Client: What is the target, and where does the binder sit?

Consultant: It is a DUF4254 domain-containing protein from Cellulomonas, possibly just one domain. The site spans its N-terminus, helical stretches around Ala19 and Gln60, and the loop from Ala64 to Thr66. Every structure and binding outcome here is computed, not measured.

Client: The target sequence is: MPILWCAHTDADQRGLLEALADWVSWLKDRYRLDHRVVPECWAQHSELVEELSALHLAWQVAYASTSPADAALTWHERFAMARIRFGDWVARTGCRPDAHRPPL

The starting design, an 84-residue minibinder, is: HLSPEEKERRKAELQREYMRELDAYLAPANAKLNPLREALARNAGDREAAARIERQIREQEDEDAEMLQKMYMPHLRALADVQS

The predicted pose of the binder on its target:
Amino acid sequence: MPILWCAHTDADQRGLLEALADWVSWLKDRYRLDHRVVPECWAQHSELVEELSALHLAWQVAYASTSPADAALTWHERFAMARIRFGDWVARTGCRPDAHRPPL
Amino acid sequence: HLSPEEKERRKAELQREYMRELDAYLAPANAKLNPLREALARNAGDREAAARIERQIREQEDEDAEMLQKMYMPHLRALADVQS
Repeated sequence: MPILWCAHTDADQRGLLEALADWVSWLKDRYRLDHRVVPECWAQHSELVEELSALHLAWQVAYASTSPADAALTWHERFAMARIRFGDWVARTGCRPDAHRPPL
Repeated sequence: HLSPEEKERRKAELQREYMRELDAYLAPANAKLNPLREALARNAGDREAAARIERQIREQEDEDAEMLQKMYMPHLRALADVQS
């Protein structure tokens, strides 16, 4: 079941997105993701927010001490597929590296 | 009023507490799933039995995903509260 971001108030969502942004910043630096995969306006795209939060939760589970030995490898495989989806979604938005393009 | 260093220390503490909660949940959750995965492997040649076992696995994984989400969002809120 996906994470239900819409069940929170706007103020709650902003705080939650800021906490998620700390991890997203780490992720971008760790894996050298550029704006074509995770643009600066990622938090304004609901599909990116849903995927990134799902990746964040899955990352924590994969690195839990009781997880199977291959859980981190599985996470990286799923992350590789997610990066392709991000690229496709971001390309469709027309957003620039520093300028969000609102949906029509 | 926490300094940036105190904020990072507090967030690290919250992260460790959260990881302990995850481990406490995941251990019994895996204990439920592992027998099903073993049964699926034993029944790979029996299409109807395999499909039934796969449904059981999906149902358990859906329950686990829901619980993990219920643990994740409060943790994210706690991190946000420290930062604010």

What does changing the binder's aspartate 23 to glutamine and alanine 80 to proline do?

Consultant: Predicted binding is greatly reduced, and no reliable pose emerges. Asp23, on the binder's first helix, hydrogen bonds to the target's Ser65 and Thr66, while Ala80, on the second, rests against target Gly15. Glutamine may fit the loop poorly, and proline may distort the helix.

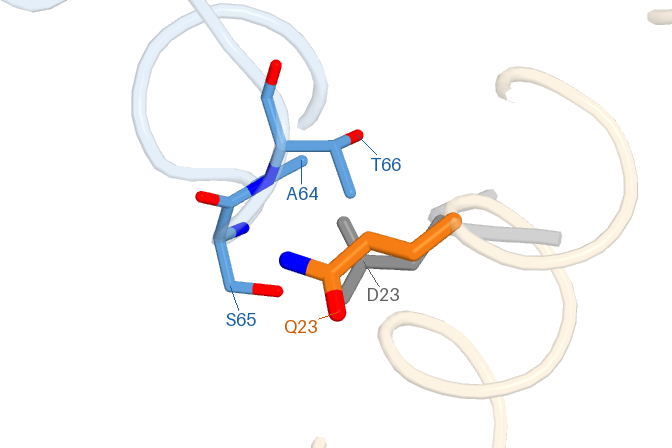
Aspartate 23 to glutamine, overlaid on the earlier pose near Ala64, Ser65 and Thr66, with the old side chain gray, the new orange and target residues blue. Throughout, dashed lines are the polar contacts of just the one model drawn; only those that persist from model to model count as bonds in the text.

Client: And methionine 73 to asparagine with glutamine 83 to asparagine?

Consultant: Predicted binding is improved, making this the current lead. Position 73, on the second helix, trades packing against target Leu16 for contact with Ile3 and a hydrogen bond to Met1's backbone. Asn83 only grazes target Asp22. Binder Gln15 also replaces Tyr18 in hydrogen bonding to target Gln60. Neither edit can take sole credit.

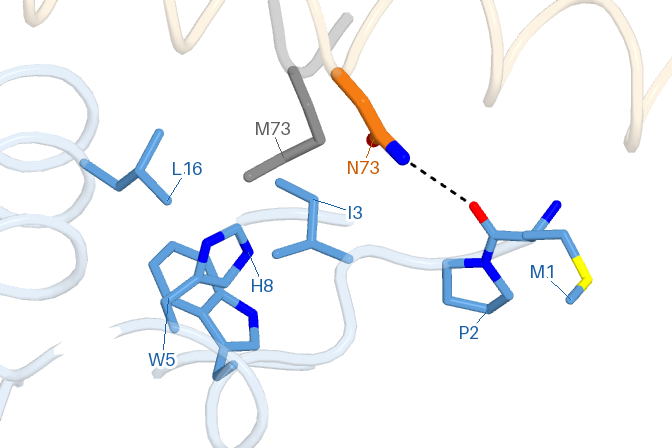
Methionine 73 to asparagine, near target Met1, Ile3 and Leu16.

Client: What about aspartate 23 to leucine with leucine 79 to methionine?

Consultant: This pair leaves predicted binding sharply reduced. Leu23 still meets target Ala64 but cannot hydrogen bond to Ser65 and Thr66. Position 79 skims target Ala19 either way, so the lost loop bonds are the likelier cause.

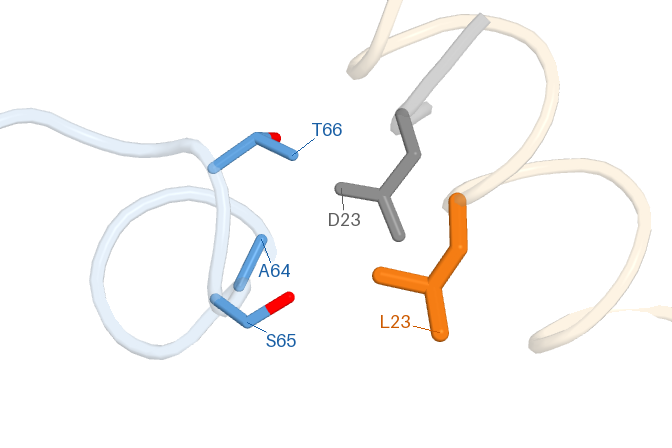
Aspartate 23 to leucine, beside target Ala64, Ser65 and Thr66.

Client: Asparagine 73 to phenylalanine?

Consultant: Predicted binding is reduced. The ring lies against the target's Ile3, Trp5, His8 and Leu16, but the bond to Met1's backbone disappears, as does binder Gln15's bond to target Gln60. Broader packing apparently fails to compensate.

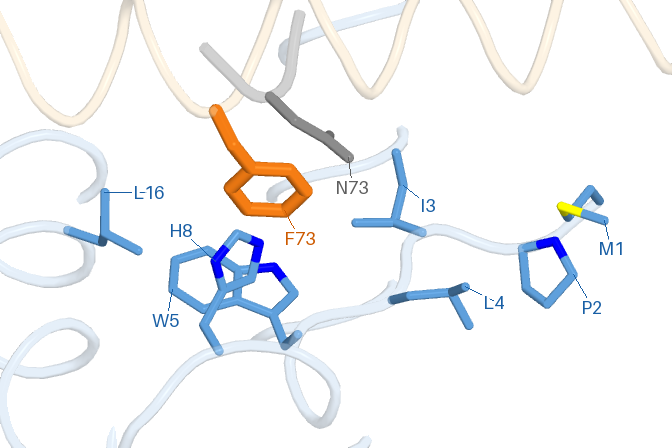
Asparagine 73 to phenylalanine, among target Met1, Ile3, Trp5, His8 and Leu16.

Client: How do lysine 11 to arginine and leucine 68 to methionine fare?

Consultant: Together they bring a large reduction in predicted binding. Lys11, on the first helix, forms a salt bridge with target Asp22, which arginine loses despite keeping the charge. Met68 touches target Val61 as leucine does, so suspicion falls mainly on the lost bridge.

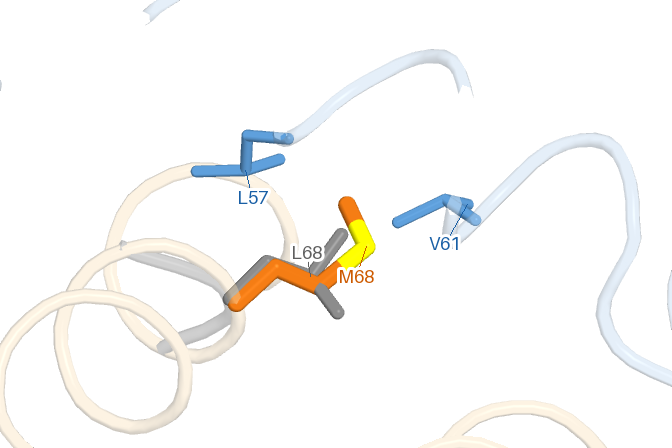
Leucine 68 to methionine, near target Leu57 and Val61.

Client: And glutamine 69 to serine?

Consultant: Predicted binding is greatly reduced. Gln69 reaches from the second helix to the target's Met1 and Pro2, whereas serine, probably too short, only brushes Leu57. Binder Gln15 again loses its bond to target Gln60.

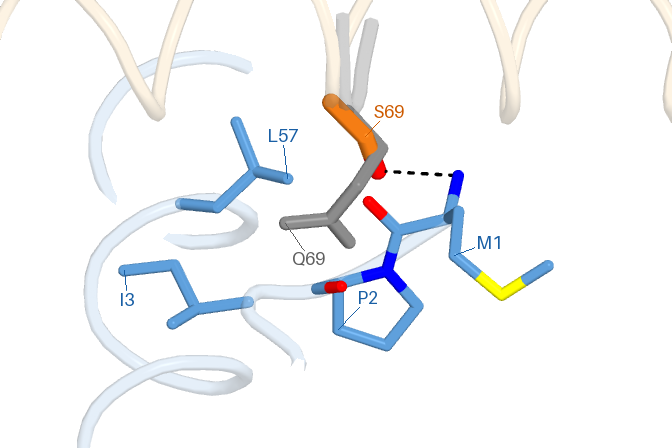
Glutamine 69 to serine, with target Met1, Pro2, Ile3 and Leu57.

Client: What happens with tyrosine 18 to phenylalanine?

Consultant: Predicted binding is improved, and this becomes the current lead. Both rings pack from the first helix against target Gln60, so the contacts offer no direct explanation. Removing the hydroxyl may keep it from competing with binder Gln15 for that residue.

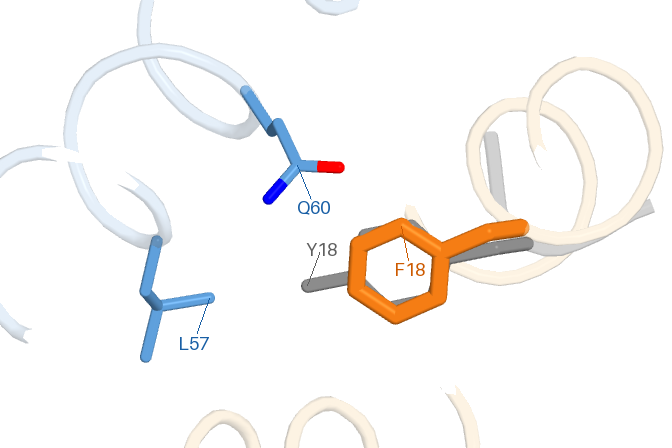
Tyrosine 18 to phenylalanine, beside target Leu57 and Gln60.

Client: Alanine 24 to glutamate with asparagine 73 to methionine?

Consultant: Predicted binding is essentially unchanged, so the current lead stays. Position 24 has no lasting target contact either way. Asn73 has none in this lead either, and methionine regains target Leu16 without evident benefit. Asparagine's earlier backbone bond therefore looks dispensable.

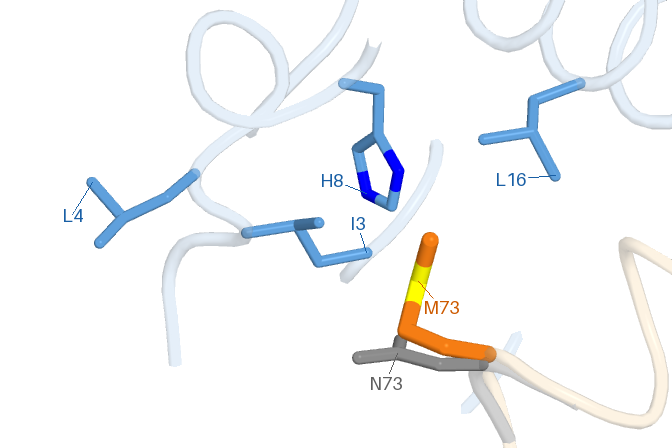
Asparagine 73 to methionine, near target Ile3, His8 and Leu16.

Client: What about proline 74 to asparagine with histidine 75 to glutamine?

Consultant: With these, predicted binding is improved, and both carry forward in the current lead. Gln75 hydrogen bonds to target Gln60, which histidine only grazes. Position 74 stays off the target, though removing proline may steady the second helix. Binder Tyr72 gains contact with target Ser53, while some packing on Val61 and Leu16 is lost. The edits' separate shares are unknown.

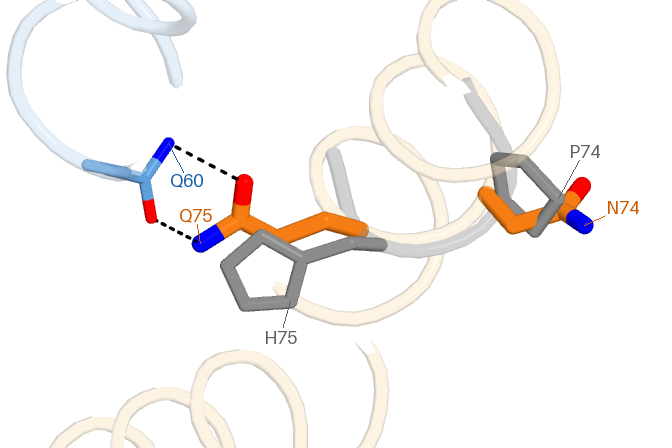
Histidine 75 to glutamine and proline 74 to asparagine, with target Gln60.

Client: Glutamine 15 to leucine with asparagine 73 to serine?

Consultant: The result is reduced predicted binding. Leucine cannot keep Gln15's hydrogen bond and scarcely meets target Gln60. Ser73 settles against target Ile3, which asparagine only brushes here, so the missing bond is the more plausible cause.

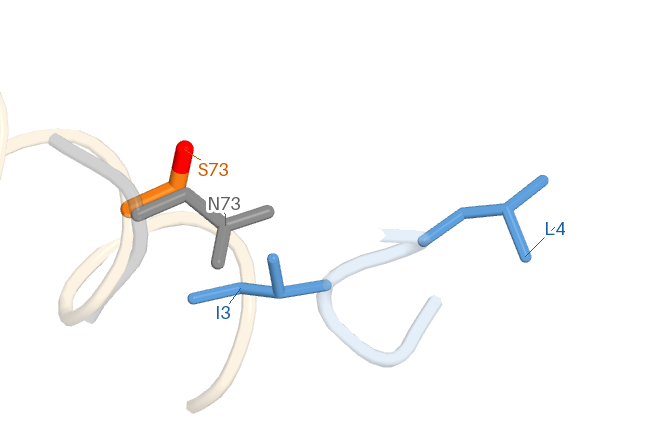
Asparagine 73 to serine, beside target Ile3 and Leu4.

Client: And alanine 24 to glutamate alone?

Consultant: Predicted binding is practically unchanged. Neither side chain engages the target, which probably explains why the added charge is tolerated.

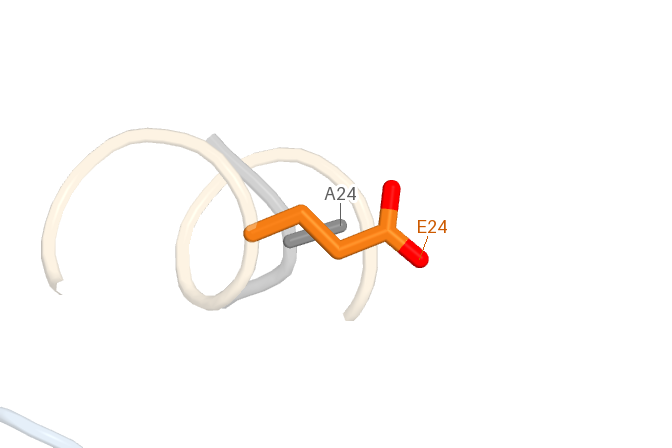
Alanine 24 to glutamate, with no target residue close enough to draw.

Client: How does phenylalanine 18 to isoleucine do?

Consultant: Predicted binding is strongly reduced. Isoleucine hardly reaches target Gln60, and binder Gln15's bond to it vanishes. A flat ring seems to suit this spot better than a branched hydrophobic side chain.

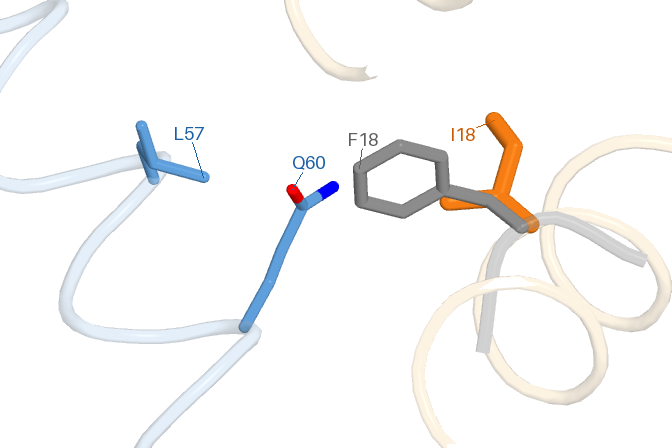
Phenylalanine 18 to isoleucine, near target Leu57 and Gln60.

Client: Methionine 19 to isoleucine with tyrosine 72 to glutamine?

Consultant: Predicted binding is greatly reduced, leaving no dependable pose. In the current lead, Met19 covers the target's Gln60 and Ala64, while Tyr72 nestles among Ile3, Ser53, His56 and Leu57 and hydrogen bonds to His56. Losing either fit could be responsible.

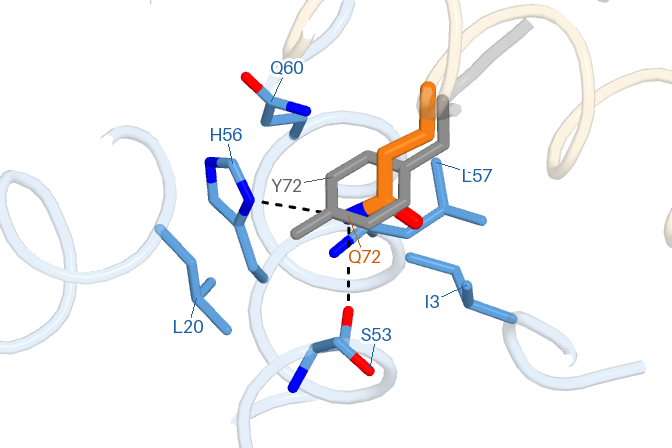
Tyrosine 72 to glutamine, among target Ile3, Ser53, His56 and Leu57.

Client: What about aspartate 23 to leucine with tyrosine 72 to leucine?

Consultant: Again predicted binding is heavily reduced, and the binder's placement is uncertain. Leucine side chains cannot reproduce the hydrogen bonds to the target's loop or His56, so both helices probably lose an anchor.

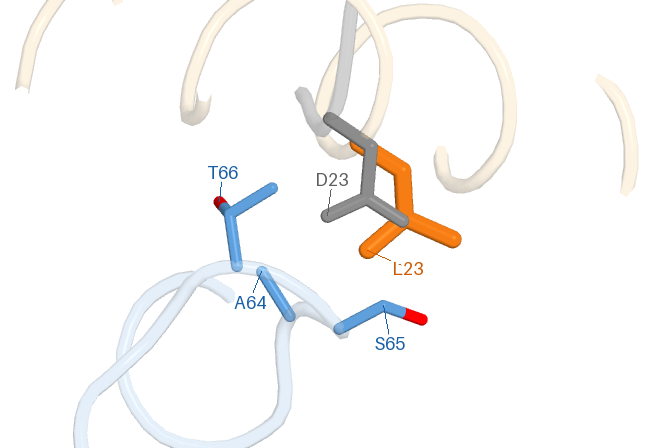
Aspartate 23 to leucine, overlaid on the earlier pose near target Ala64, Ser65 and Thr66.

Client: Glutamine 69 to aspartate with arginine 77 to lysine?

Consultant: These leave predicted binding about unchanged. Asp69 lets go of target Ile3 but keeps Met1 and Pro2, the contacts serine loses, suggesting those matter more. Position 77 only skims the target near Leu16 either way.

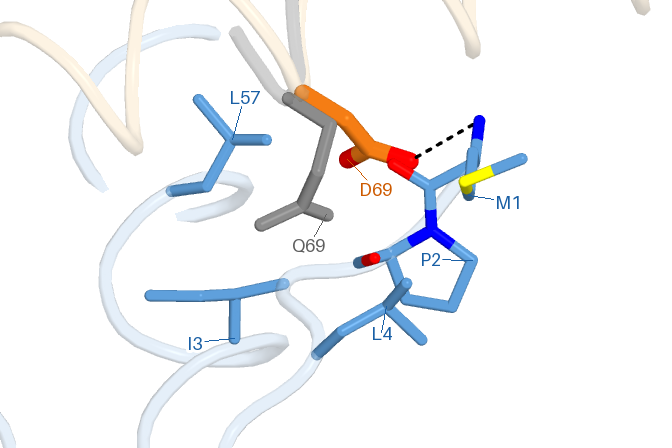
Glutamine 69 to aspartate, beside target Met1, Pro2 and Ile3.

Client: And asparagine 30 to aspartate with tyrosine 72 to phenylalanine?

Consultant: Predicted binding is severely reduced, with no trustworthy pose. Phenylalanine keeps the ring but lacks the hydroxyl for bonding to target His56, which may be decisive. However, Asn30 lightly touches target Thr66, and a new charge there could also hurt.

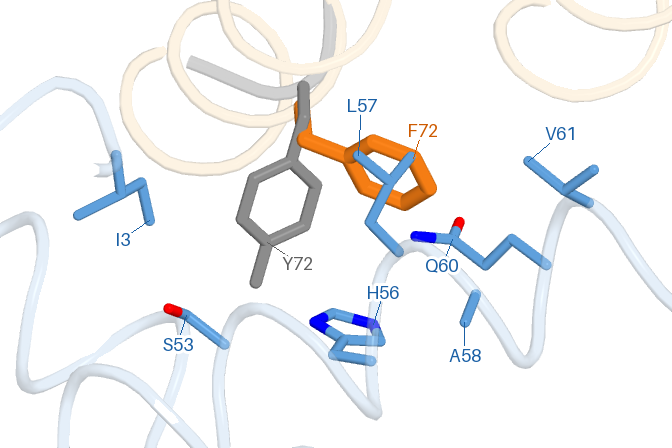
Tyrosine 72 to phenylalanine, overlaid on the earlier pose near target Ser53, His56 and Leu57.

Client: Leucine 68 to phenylalanine with alanine 80 to phenylalanine?

Consultant: There is a large reduction in predicted binding. Phe68 packs more fully against target Leu57, and Phe80 extends contact from target Gly15 to Glu18. Those gains do not explain the result, though the bulky rings may crowd the interface.

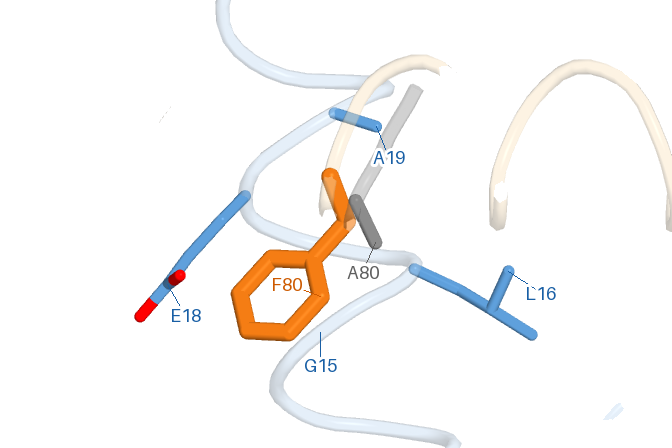
Alanine 80 to phenylalanine, near target Gly15, Glu18 and Ala19.

Client: What does proline 35 to alanine do?

Consultant: Predicted binding stays roughly unchanged. This first-helix position is off the interface with either residue, and the contacts gained and lost elsewhere appear to balance.

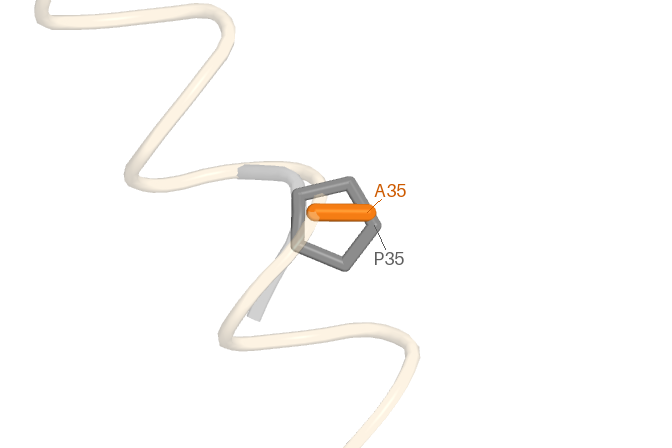
Proline 35 to alanine, with no target residue near enough to show.

Client: And lysine 70 to arginine?

Consultant: Here predicted binding is effectively unchanged. The edit preserves the charge, and neither side chain holds any lasting contact with the target.

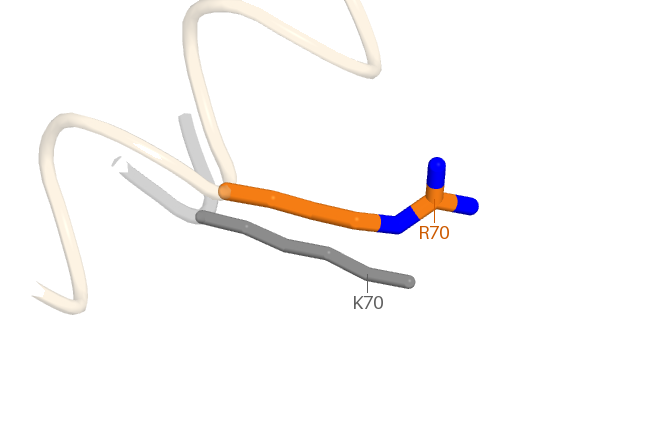
Lysine 70 to arginine, with no target residue in drawing range.

Client: Which design is best overall?

Consultant: The current lead, which carries tyrosine 18 to phenylalanine, methionine 73 to asparagine, proline 74 to asparagine, histidine 75 to glutamine and glutamine 83 to asparagine. Its predicted binding is greatly improved over the start, and its interface is modelled with confidence.

Its sequence is: HLSPEEKERRKAELQREFMRELDAYLAPANAKLNPLREALARNAGDREAAARIERQIREQEDEDAEMLQKMYNNQLRALADVNS

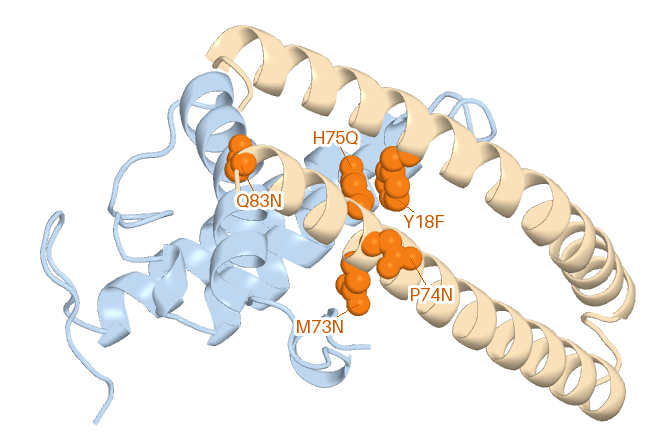
The final complex, with the target pale blue, the binder pale orange and side chains differing from the start as orange spheres.

Client: So what does this target want from a binder?

Consultant: The predictions favor surrounding target Gln60 with hydrogen-bonding glutamines at binder positions 15 and 75, a phenylalanine ring at 18, and hydrophobic packing from Met19 and Leu22. They also favor keeping binder Asp23 for the target's Ser65 and Thr66 loop, Tyr72 for His56, and Lys11 for Asp22, although those positions are only edited alongside others. Binder position 69 appears to need enough reach for target Met1 and Pro2, while binder Leu76 and a small Ala80 cover target Ala19 and Gly15.

Binder positions 24, 35 and 70 tolerate the edits tried. The predictions argue against serine at 69, isoleucine at 18 and phenylalanine at 73, and, less certainly, against bulky rings at 68 and 80 or trading the hydrogen-bonding side chains at 15, 23 and 72 for hydrophobic ones.